Client: Which surface of the target does this antibody Fv cover?

Consultant: A mostly helical face of an ArnR1-like winged helix-turn-helix domain-containing protein from Candidatus Marsarchaeota, where hydrophobic side chains lie among charged ones. The structures and binding verdicts are all predictions, with no experiment behind them.

Client: The target sequence is: MRDSVLSKLLTTHTTKRYRRSLLEIRMSILQAVYEGAELPTQIMFKANLSWNALQEHLSYLMYLGLVDEKNVRGHKRYTITERALRVLAVYDDLTREILGVDEKNRLL

The starting design is: VH: EVQLVESGGGLVQPGGSLRLSCAASGYSISSNWIHWVRQAPGKGLEWIGGIDPSDGDTIFSPKFKGRFTISADTSKNTAYLQMNSLRAEDTAVYYCARSTVIQPFAYWGQGTLVTVSS VL: DIQMTQSPSSLSASVGDRVTITCRASSSVSRLFLHWYQQKPGKAPKLLIYSSDRLQSGVPSRFSGSRSGTDFTLTISSLQPEDFATYYCQQSKSGYTFGQGTKVEIK

The two are predicted to dock like this:
């Protein structure tokens, strides 16, 4: 088996250039909050987002009724709603059907 | 520390009525749904229904709709289960439980025994 | 309503044994809506695992949950004397329905 320049370029471009869709980004935010990331910095880390991108997505997710914001001692904290949990459940079932991900190690 | 304490259980005759209380402490009941679950002696767990104390919205297991009602008084931090037309098969320990969006029934009271007997 | 069927209804095992309890729903339930409770005699139930595989705070790591196909499992990797209890699964997709329970007895 040969390791060709074209094979390396395709692997590098596919891996490095993969951009998440709007759906994938917003679902990764919901997943992060579901997993217990309440602070914006925790959500940024888990969802791999800049501050400005996160703020824009959070505003829209709150508008959709998927995320709640609370002020706790001057700090904003985020929780998912029941509607968001049902969205996460549908997304999880869909990705298992289409992507065949392992139940223990699923990717969002 | 979140605590739930049931009270109001006891002996009641068939056809009678009884009101159970679920007194909460350590948090405001308006923040979460409160549910009632019962367990007949030697039997499994059975969900009755629940209430959102913030607006009084309720849901019920189809089995109990019409015979039991659930209410809450946020000023007393207490939820209630009103049981009417009681029968022997309603003999059970009655629990209240607090749910969150992700964790149903994360907190439970100790239970209160209701015995329906002539 | 979604009915939950547990198996076995009871089991006896020795300290250190691996124990597996199975729960099956009568219709499709997302793994996010399947939960496990432990109840010791004379006590209220205690949430053990939520969303099929997430341990509640304070639950020992010997407890785990998973889904395989339409079946959900609770596993105790090394049974301890304090694990003598009845275990219930519960769905939260449509109302709340408990399985009939599995009594675990220590030999």
């Amino acid at each position: 088996m040969r390791d060709s320049v074209l094979s390396k370029l395709l692997t590098t471009h596919t891996t490095k250039r993969y951009r998440r869709s709007l759906l994938e980004i917003r679902m990764s935010i919901l997943q992060a909050v579901y997993e217990g990331a309440e602070l914006p910095t925790q959500i940024m880390f888990k969802a791999n987002l800049s501050w400005n991108a996160l703020q824009e997505h959070l505003s829209y997710l709150m508008y959709l009724g998927l995320v709640d914001e609370k002020n706790v001692r001057g700090h904003k904290r985020y929780t998912i709603t029941e509607r968001a949990l049902r969205v996460l459940a549908v997304y999880d079932d869909l990705t298992r059907e289409i992507l065949g991900v392992d139940e223990k190690n699923r990717l969002l | 520390e979140v605590q739930l304490v049931e009270s109001g259980g006891g002996l009641v005759q068939p056809g009678g009525s009884l009101r159970l209380s679920c007194a909460a402490s350590g948090y405001s009941i308006s923040s979460n749904w409160i549910h009632w679950v019962r367990q007949a002696p030697g039997k499994g767990l059975e969900w009755i229904g629940g209430i959102d104390p913030s607006d009084g919205d309720t849901i019920f297991s189809p089995k109990f709709k019409g015979r039991f009602t659930i209410s809450a008084d946020t000023s007393k931090n207490t939820a209630y289960l009103q049981m009417n037309s009681l029968r022997a098969e309603d003999t059970a320990v009655y629990y209240c439980a607090r749910s969150t969006v992700i964790q149903p029934f994360a907190y439970w009271g100790q239970g209160t025994l209701v015995t329906v007997s002539s | 309503d979604i009915q939950m069927t547990q198996s076995p209804s009871s089991l006896s095992a020795s300290v250190g044994d691996r124990v597996t309890i199975t729960c099956r729903a009568s219709s499709s339930v997302s793994r996010l809506f399947l939960h496990w409770y432990q109840q010791k005699p004379g006590k209220a139930p205690k949430l053990l695992i939520y969303s099929s595989d997430r341990l509640q705070s304070g639950v020992p790591s010997r407890f785990s949950g998973s889904r395989s196909g339409t079946d959900f499992t609770l596993t105790i990797s090394s049974l301890q004397p304090e694990d003598f209890a009845t275990y219930y699964c519960q769905q939260s997709k449509s109302g709340y329905t408990f399985g009939q329970g599995t009594k675990v007895e220590i030999k």

Consultant: H: and L: mark the binder's heavy and light chains, and target residues have no prefix. Numbering runs sequentially along each chain. Each candidate is built on the baseline, the best design so far.

Client: L:L32, in CDR-L1, rests against L88 and A89. Is L:L32→Y an improvement or a regression?

Consultant: A predicted improvement, and it becomes the baseline. Tyrosine keeps both contacts, reaches Y34, L85 and D92, and hydrogen-bonds to Q31. The larger ring probably covers this patch more fully. Neighbouring L:R31 also moves clear of the like-charged R96.

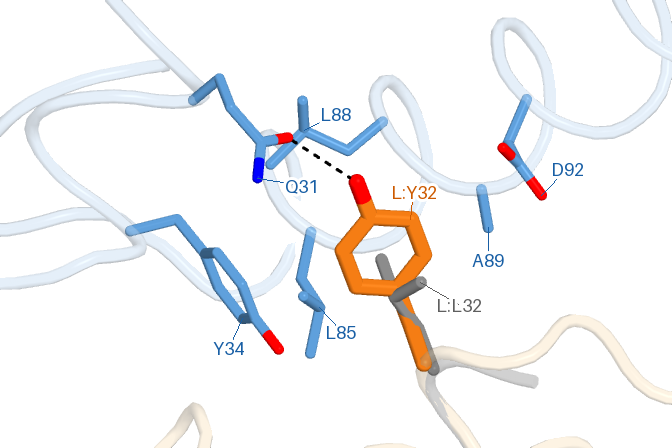
L:L32→Y among Q31, Y34, L85, L88, A89 and D92, with the old side chain gray, the new one orange and target residues blue. Dashes in these pictures mark polar contacts in a single prediction; the discussion ignores those that don't recur across predictions.

Client: L:R54, in CDR-L2, lies against Y34. After L:R54→K, how well does the design bind?

Consultant: Probably about as well as before, so the baseline stays. Lysine also lies against Y34, and one long, positive side chain seems to stand in for another.

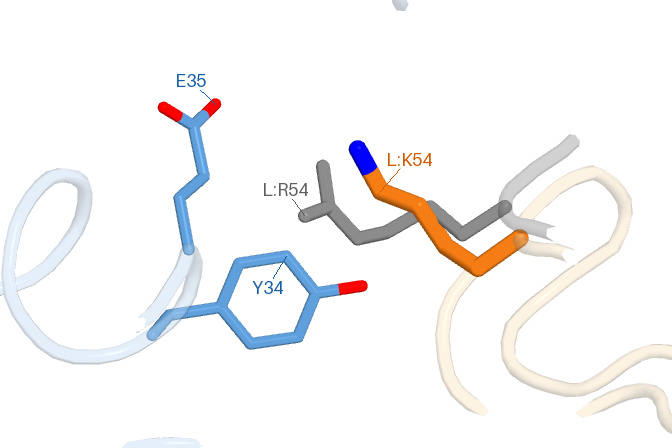
L:R54→K beside Y34 and E35.

Client: L:F33 touches L85, R86 and A89, while L:S51 hydrogen-bonds to Y34. Would you keep L:F33→D + L:S51→I or drop it?

Consultant: Drop it; predicted binding suffers badly. No reliable bound arrangement emerges. Putting a charge against hydrophobic surface is a plausible cause, though the bulkier isoleucine may contribute.

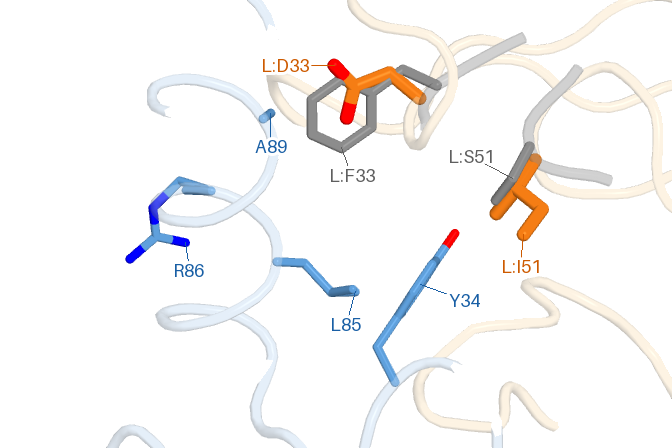
L:F33→D + L:S51→I with Y34, L85, R86 and A89.

Client: In CDR-H3, H:V101 meets T81, E82 and L85, and H:I102 meets Y34 and I80. Does H:V101→A + H:I102→G bind less well than the baseline?

Consultant: Yes, far less well in the prediction, which cannot place the binder with confidence. Trimming both side chains likely removes much of the heavy chain's hydrophobic grip.

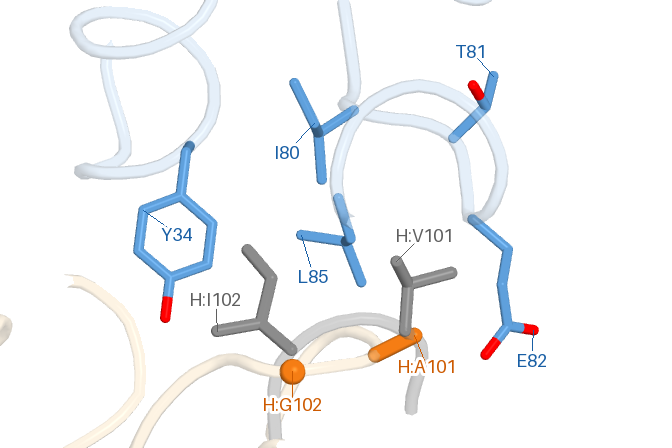
H:V101→A + H:I102→G with Y34, I80, T81, E82 and L85.

Client: Is H:I102→V alone, at that contact with Y34 and I80, an improvement or a regression?

Consultant: Neither; it is predicted to perform on par, and the baseline stays. Valine holds Y34 but lets go of I80. H:V101 picks up I80, which may compensate.

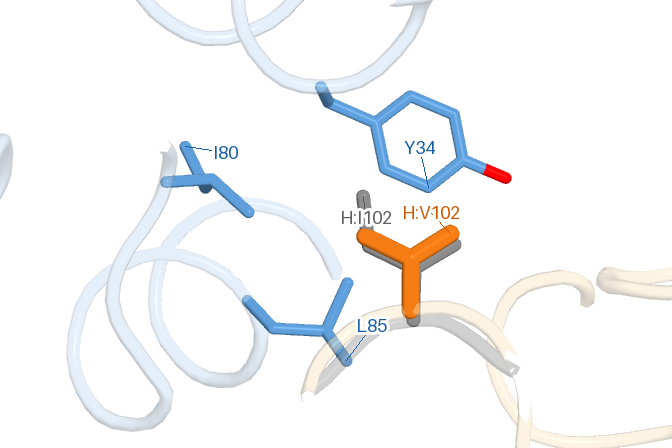
H:I102→V near Y34, I80 and L85.

Client: L:S30 touches A89, and L:R31 forms a salt bridge with D92. How is binding after L:S30→W + L:R31→Y?

Consultant: Probably much weaker. Tryptophan covers R86, A89 and V90 and hydrogen-bonds to D93, while tyrosine hydrogen-bonds to D92. But the salt bridge goes, L:Y32 loses L85, and L:F33 loses A89. The added bulk may unsettle the central packing.

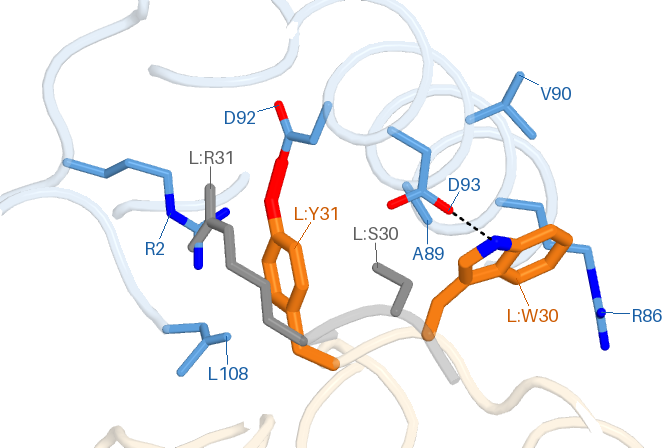
L:S30→W + L:R31→Y with R86, A89, V90, D92 and D93.

Client: L:S30 sits by A89, and L:F33 spans L85, R86 and A89. Keep or drop L:S30→A + L:F33→L?

Consultant: Drop it; modelled binding suffers. Alanine touches A89 and D92, but leucine retains only A89, and H:V101 loses L85. New polar links from elsewhere in the light chain to D92 and R96 apparently cannot offset the thinner packing.

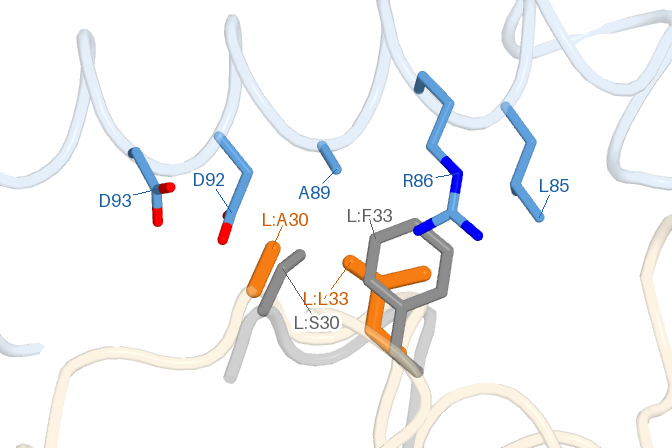
L:S30→A + L:F33→L with L85, R86, A89, D92 and D93.

Client: L:R31 pairs with D92, while L:Y32 bonds to Q31 and covers the patch around L88. Does L:R31→L + L:Y32→R bind less well?

Consultant: Yes, it is predicted to. Leucine only grazes the target. The new arginine keeps the Q31 bond and bridges to D92, but loses Y34 and sits near the positive R106. Moving the charge along the loop seems a poor trade for the ring.

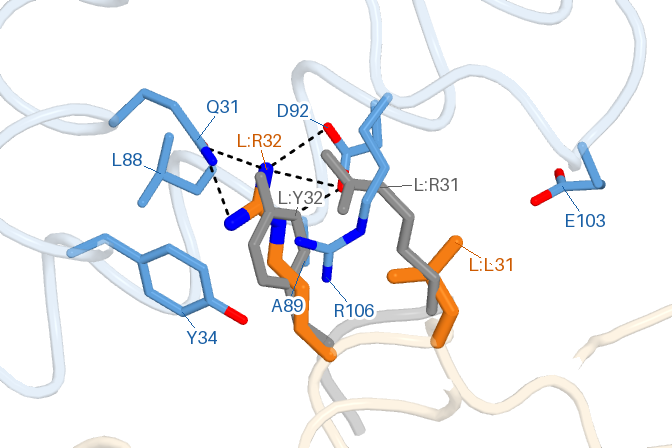
L:R31→L + L:Y32→R with Q31, Y34, D92, E103 and R106.

Client: H:V101 rests on T81, E82 and L85, and L:R31 has its D92 bridge. Is H:V101→Y + L:R31→Y an improvement or a regression?

Consultant: A large predicted regression. H:Y101 hydrogen-bonds to the I80 backbone, L:Y31 bonds to Q31, and L:R67 takes over bridging D92. Meanwhile L:Y32 loses D92 and L:F33 loses R86. These mixed changes don't explain so large a fall.

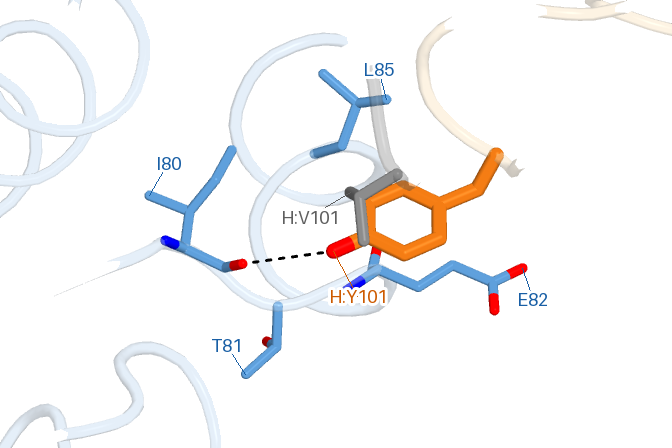
H:V101→Y with I80, T81, E82 and L85.

Client: H:V101 and L:Y32 both touch L85, the valine also meeting E82 and the tyrosine Q31. After H:V101→E + L:Y32→I, how well does it bind?

Consultant: Probably far less well, and the complex is too uncertain to read contacts from. Glutamate may be repelled by E82, and isoleucine lacks the ring's reach.

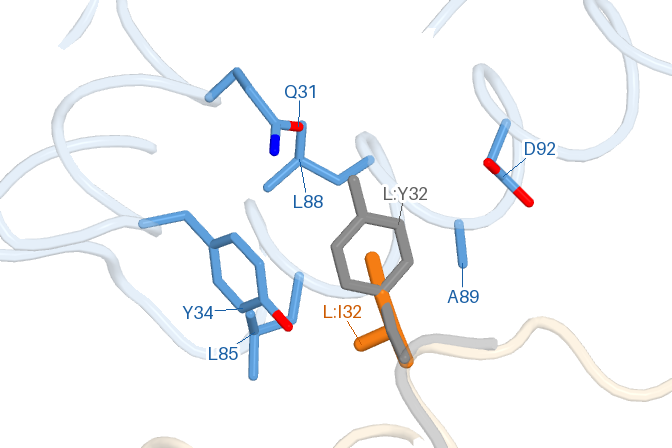
L:Y32→I with Q31, Y34, L85, L88, A89 and D92.

Client: H:I102 contacts Y34 and I80, and L:S30 contacts A89. Would you keep H:I102→V + L:S30→N?

Consultant: Keep it; predicted binding improves, and both swaps enter the baseline. Valine stays on Y34, while asparagine hydrogen-bonds to D92, D93 and the A89 backbone. Since the valine swap was neutral alone, the amide's bonds probably supply the gain.

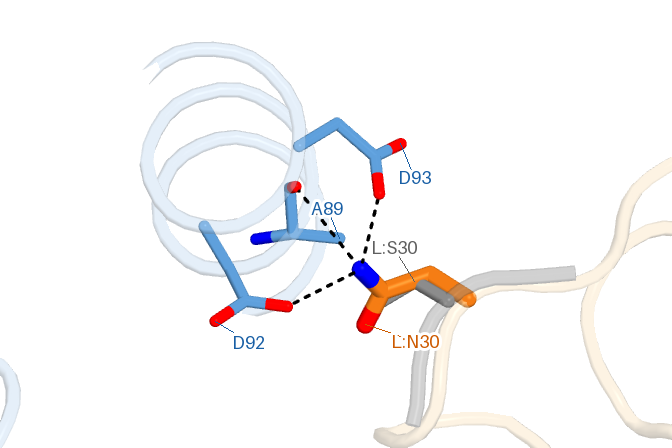
L:S30→N with A89, D92 and D93.

Client: L:S51 bonds to Y34, and L:R54 now lies against Y34 and E35. Does L:S51→L + L:R54→Q bind less well?

Consultant: Yes, computed binding is far weaker. Leucine touches Y34 without the hydrogen bond, and glutamine hardly reaches it. Crowding at Y34, losing a positive charge near E35, or both could be responsible.

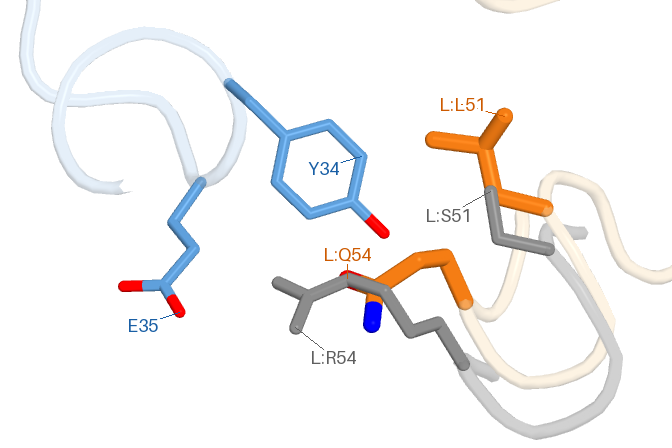
L:S51→L + L:R54→Q beside Y34 and E35.

Client: With that arginine on Y34 and E35, is L:R54→K an improvement or a regression on this baseline?

Consultant: Neither; the prediction is on par, and arginine stays. Lysine only brushes both residues, suggesting that close packing here matters little, at least while the charge remains.

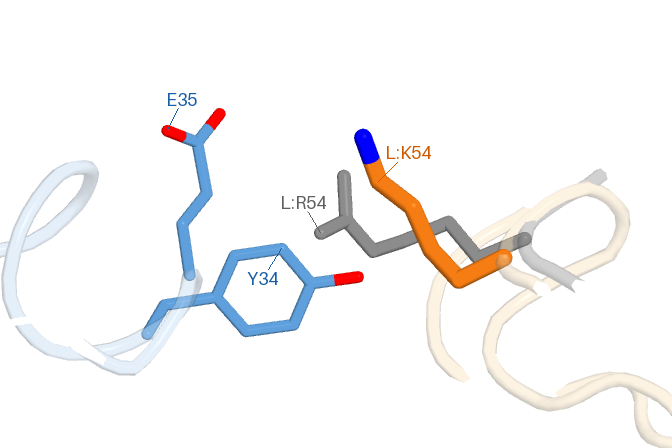
L:R54→K with Y34 and E35.

Client: L:Y32 bonds to Q31 and covers Y34, L85, L88 and A89. How is binding after L:Y32→F?

Consultant: Probably about the same, so tyrosine stays. Phenylalanine loses the Q31 bond, keeps the other contacts and touches D92. The ring therefore seems to matter more than its hydroxyl.

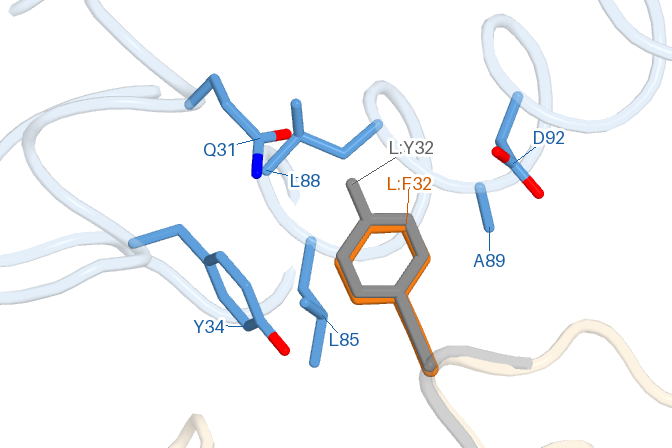
L:Y32→F among Q31, Y34, L85, L88, A89 and D92.

Client: H:V102 touches Y34, and L:R31 bridges to D92 while lying near R96. Keep or drop H:V102→F + L:R31→N?

Consultant: Drop it; expected binding falls sharply. Phenylalanine reaches Y34 and I80, but L:R54 loses Y34, and asparagine makes only a faint contact with R96. The missing salt bridge is a likely cost, though the larger ring may also displace L:R54.

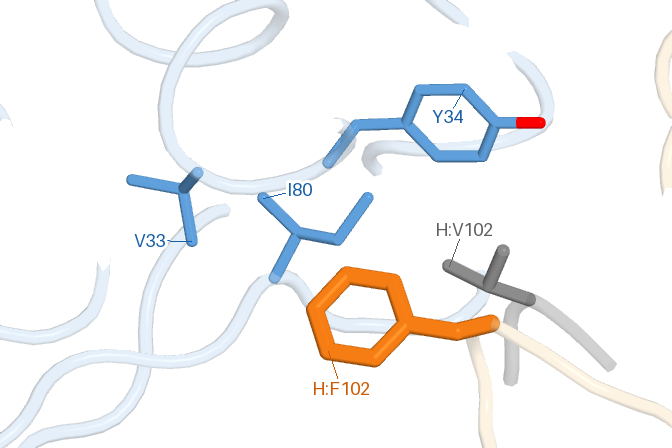
H:V102→F with V33, Y34 and I80.

Client: H:V102 and L:Y32 share Y34, and the latter also covers L85, L88 and A89. Does H:V102→G + L:Y32→E bind less well?

Consultant: Yes, far less well by prediction, with no dependable placement on the target. Glycine offers no side chain for packing, and burying glutamate on a hydrophobic patch near D92 is probably costly.

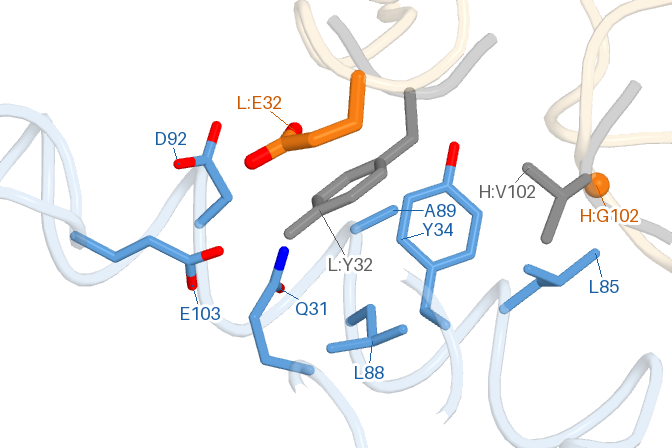
H:V102→G + L:Y32→E with Q31, Y34, L85, L88, A89 and D92.

Client: H:V101 now contacts I80, T81, E82 and L85, and L:S51 bonds to Y34. Is H:V101→I + L:S51→L an improvement or a regression?

Consultant: A large modelled regression. Isoleucine loses only I80, and leucine presses against Y34 without bonding. Each candidate with a bulky replacement for L:S51 has fared badly, which suggests limited room, though none tests it alone.

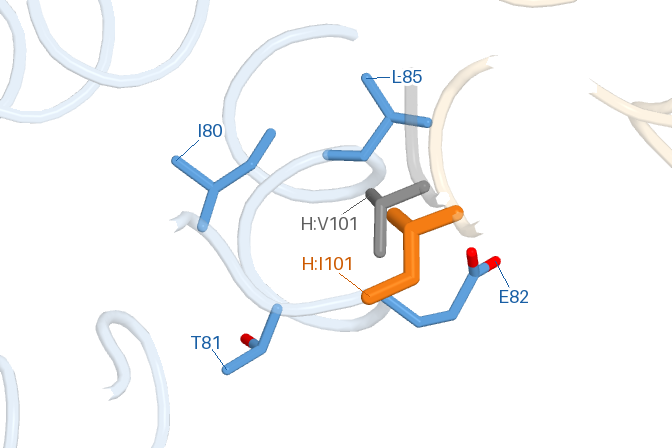
H:V101→I with I80, T81, E82 and L85.

Client: L:S51 has that Y34 bond, while L:S94, in CDR-L3, has no stable target contact. Would you keep L:S51→G + L:S94→T?

Consultant: Keep it; predicted binding improves, and both swaps join the baseline. Glycine scarcely meets Y34, and threonine makes no lasting contact. H:V102 takes over I80 from H:V101, L:Y32 settles against Q31, and a backbone hydrogen bond between L:K93 and R86 goes. The loops may seat better, but neither swap can be credited alone.

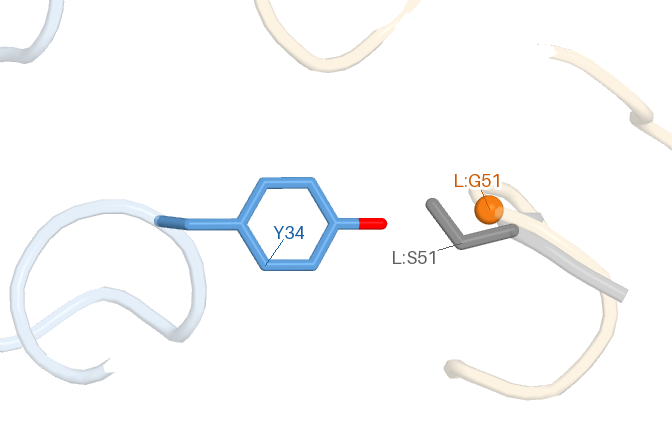
L:S51→G beside Y34.

Client: Which design comes out best overall?

Consultant: The one carrying H:I102→V + L:S30→N + L:L32→Y + L:S51→G + L:S94→T. It is predicted to bind far better than the start, with a confidently modelled interface. Its sequence is: VH: EVQLVESGGGLVQPGGSLRLSCAASGYSISSNWIHWVRQAPGKGLEWIGGIDPSDGDTIFSPKFKGRFTISADTSKNTAYLQMNSLRAEDTAVYYCARSTVVQPFAYWGQGTLVTVSS VL: DIQMTQSPSSLSASVGDRVTITCRASSSVNRYFLHWYQQKPGKAPKLLIYGSDRLQSGVPSRFSGSRSGTDFTLTISSLQPEDFATYYCQQSKTGYTFGQGTKVEIK

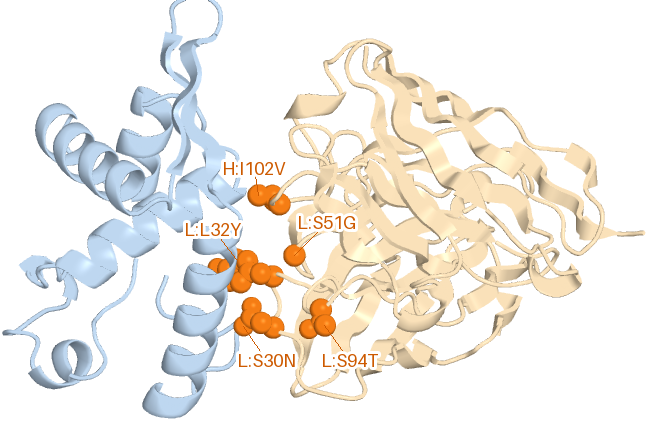
The whole final complex, with the target pale blue, the binder pale orange and side chains that differ from the start as orange spheres.

Client: So what does this target want from a binder?

Consultant: The predictions favor aromatic rings at L:32 and L:33, covering L85, L88 and A89. Tyrosine or phenylalanine serves at L:32. Beside them, they favor modest hydrophobic side chains in CDR-H3: valine at H:101 against T81, E82 and L85, and valine or isoleucine at H:102 against Y34 and I80.

At the acidic rim, they favor asparagine at L:30 for D92 and D93, arginine at L:31 for D92 and, in the final design, E103, and either arginine or lysine at L:54 near E35. L:51 does best small, and its hydrogen bond appears dispensable.

They disfavor charges on the hydrophobic patch, a stripped-down CDR-H3, bulk at L:51 and replacing L:R31. Those warnings come from paired swaps, so the blame on any one position is tentative. Candidates with large rings added at L:30, L:31, H:101 or H:102 also fare poorly despite new contacts, so the predictions favor additions that leave the existing packing intact.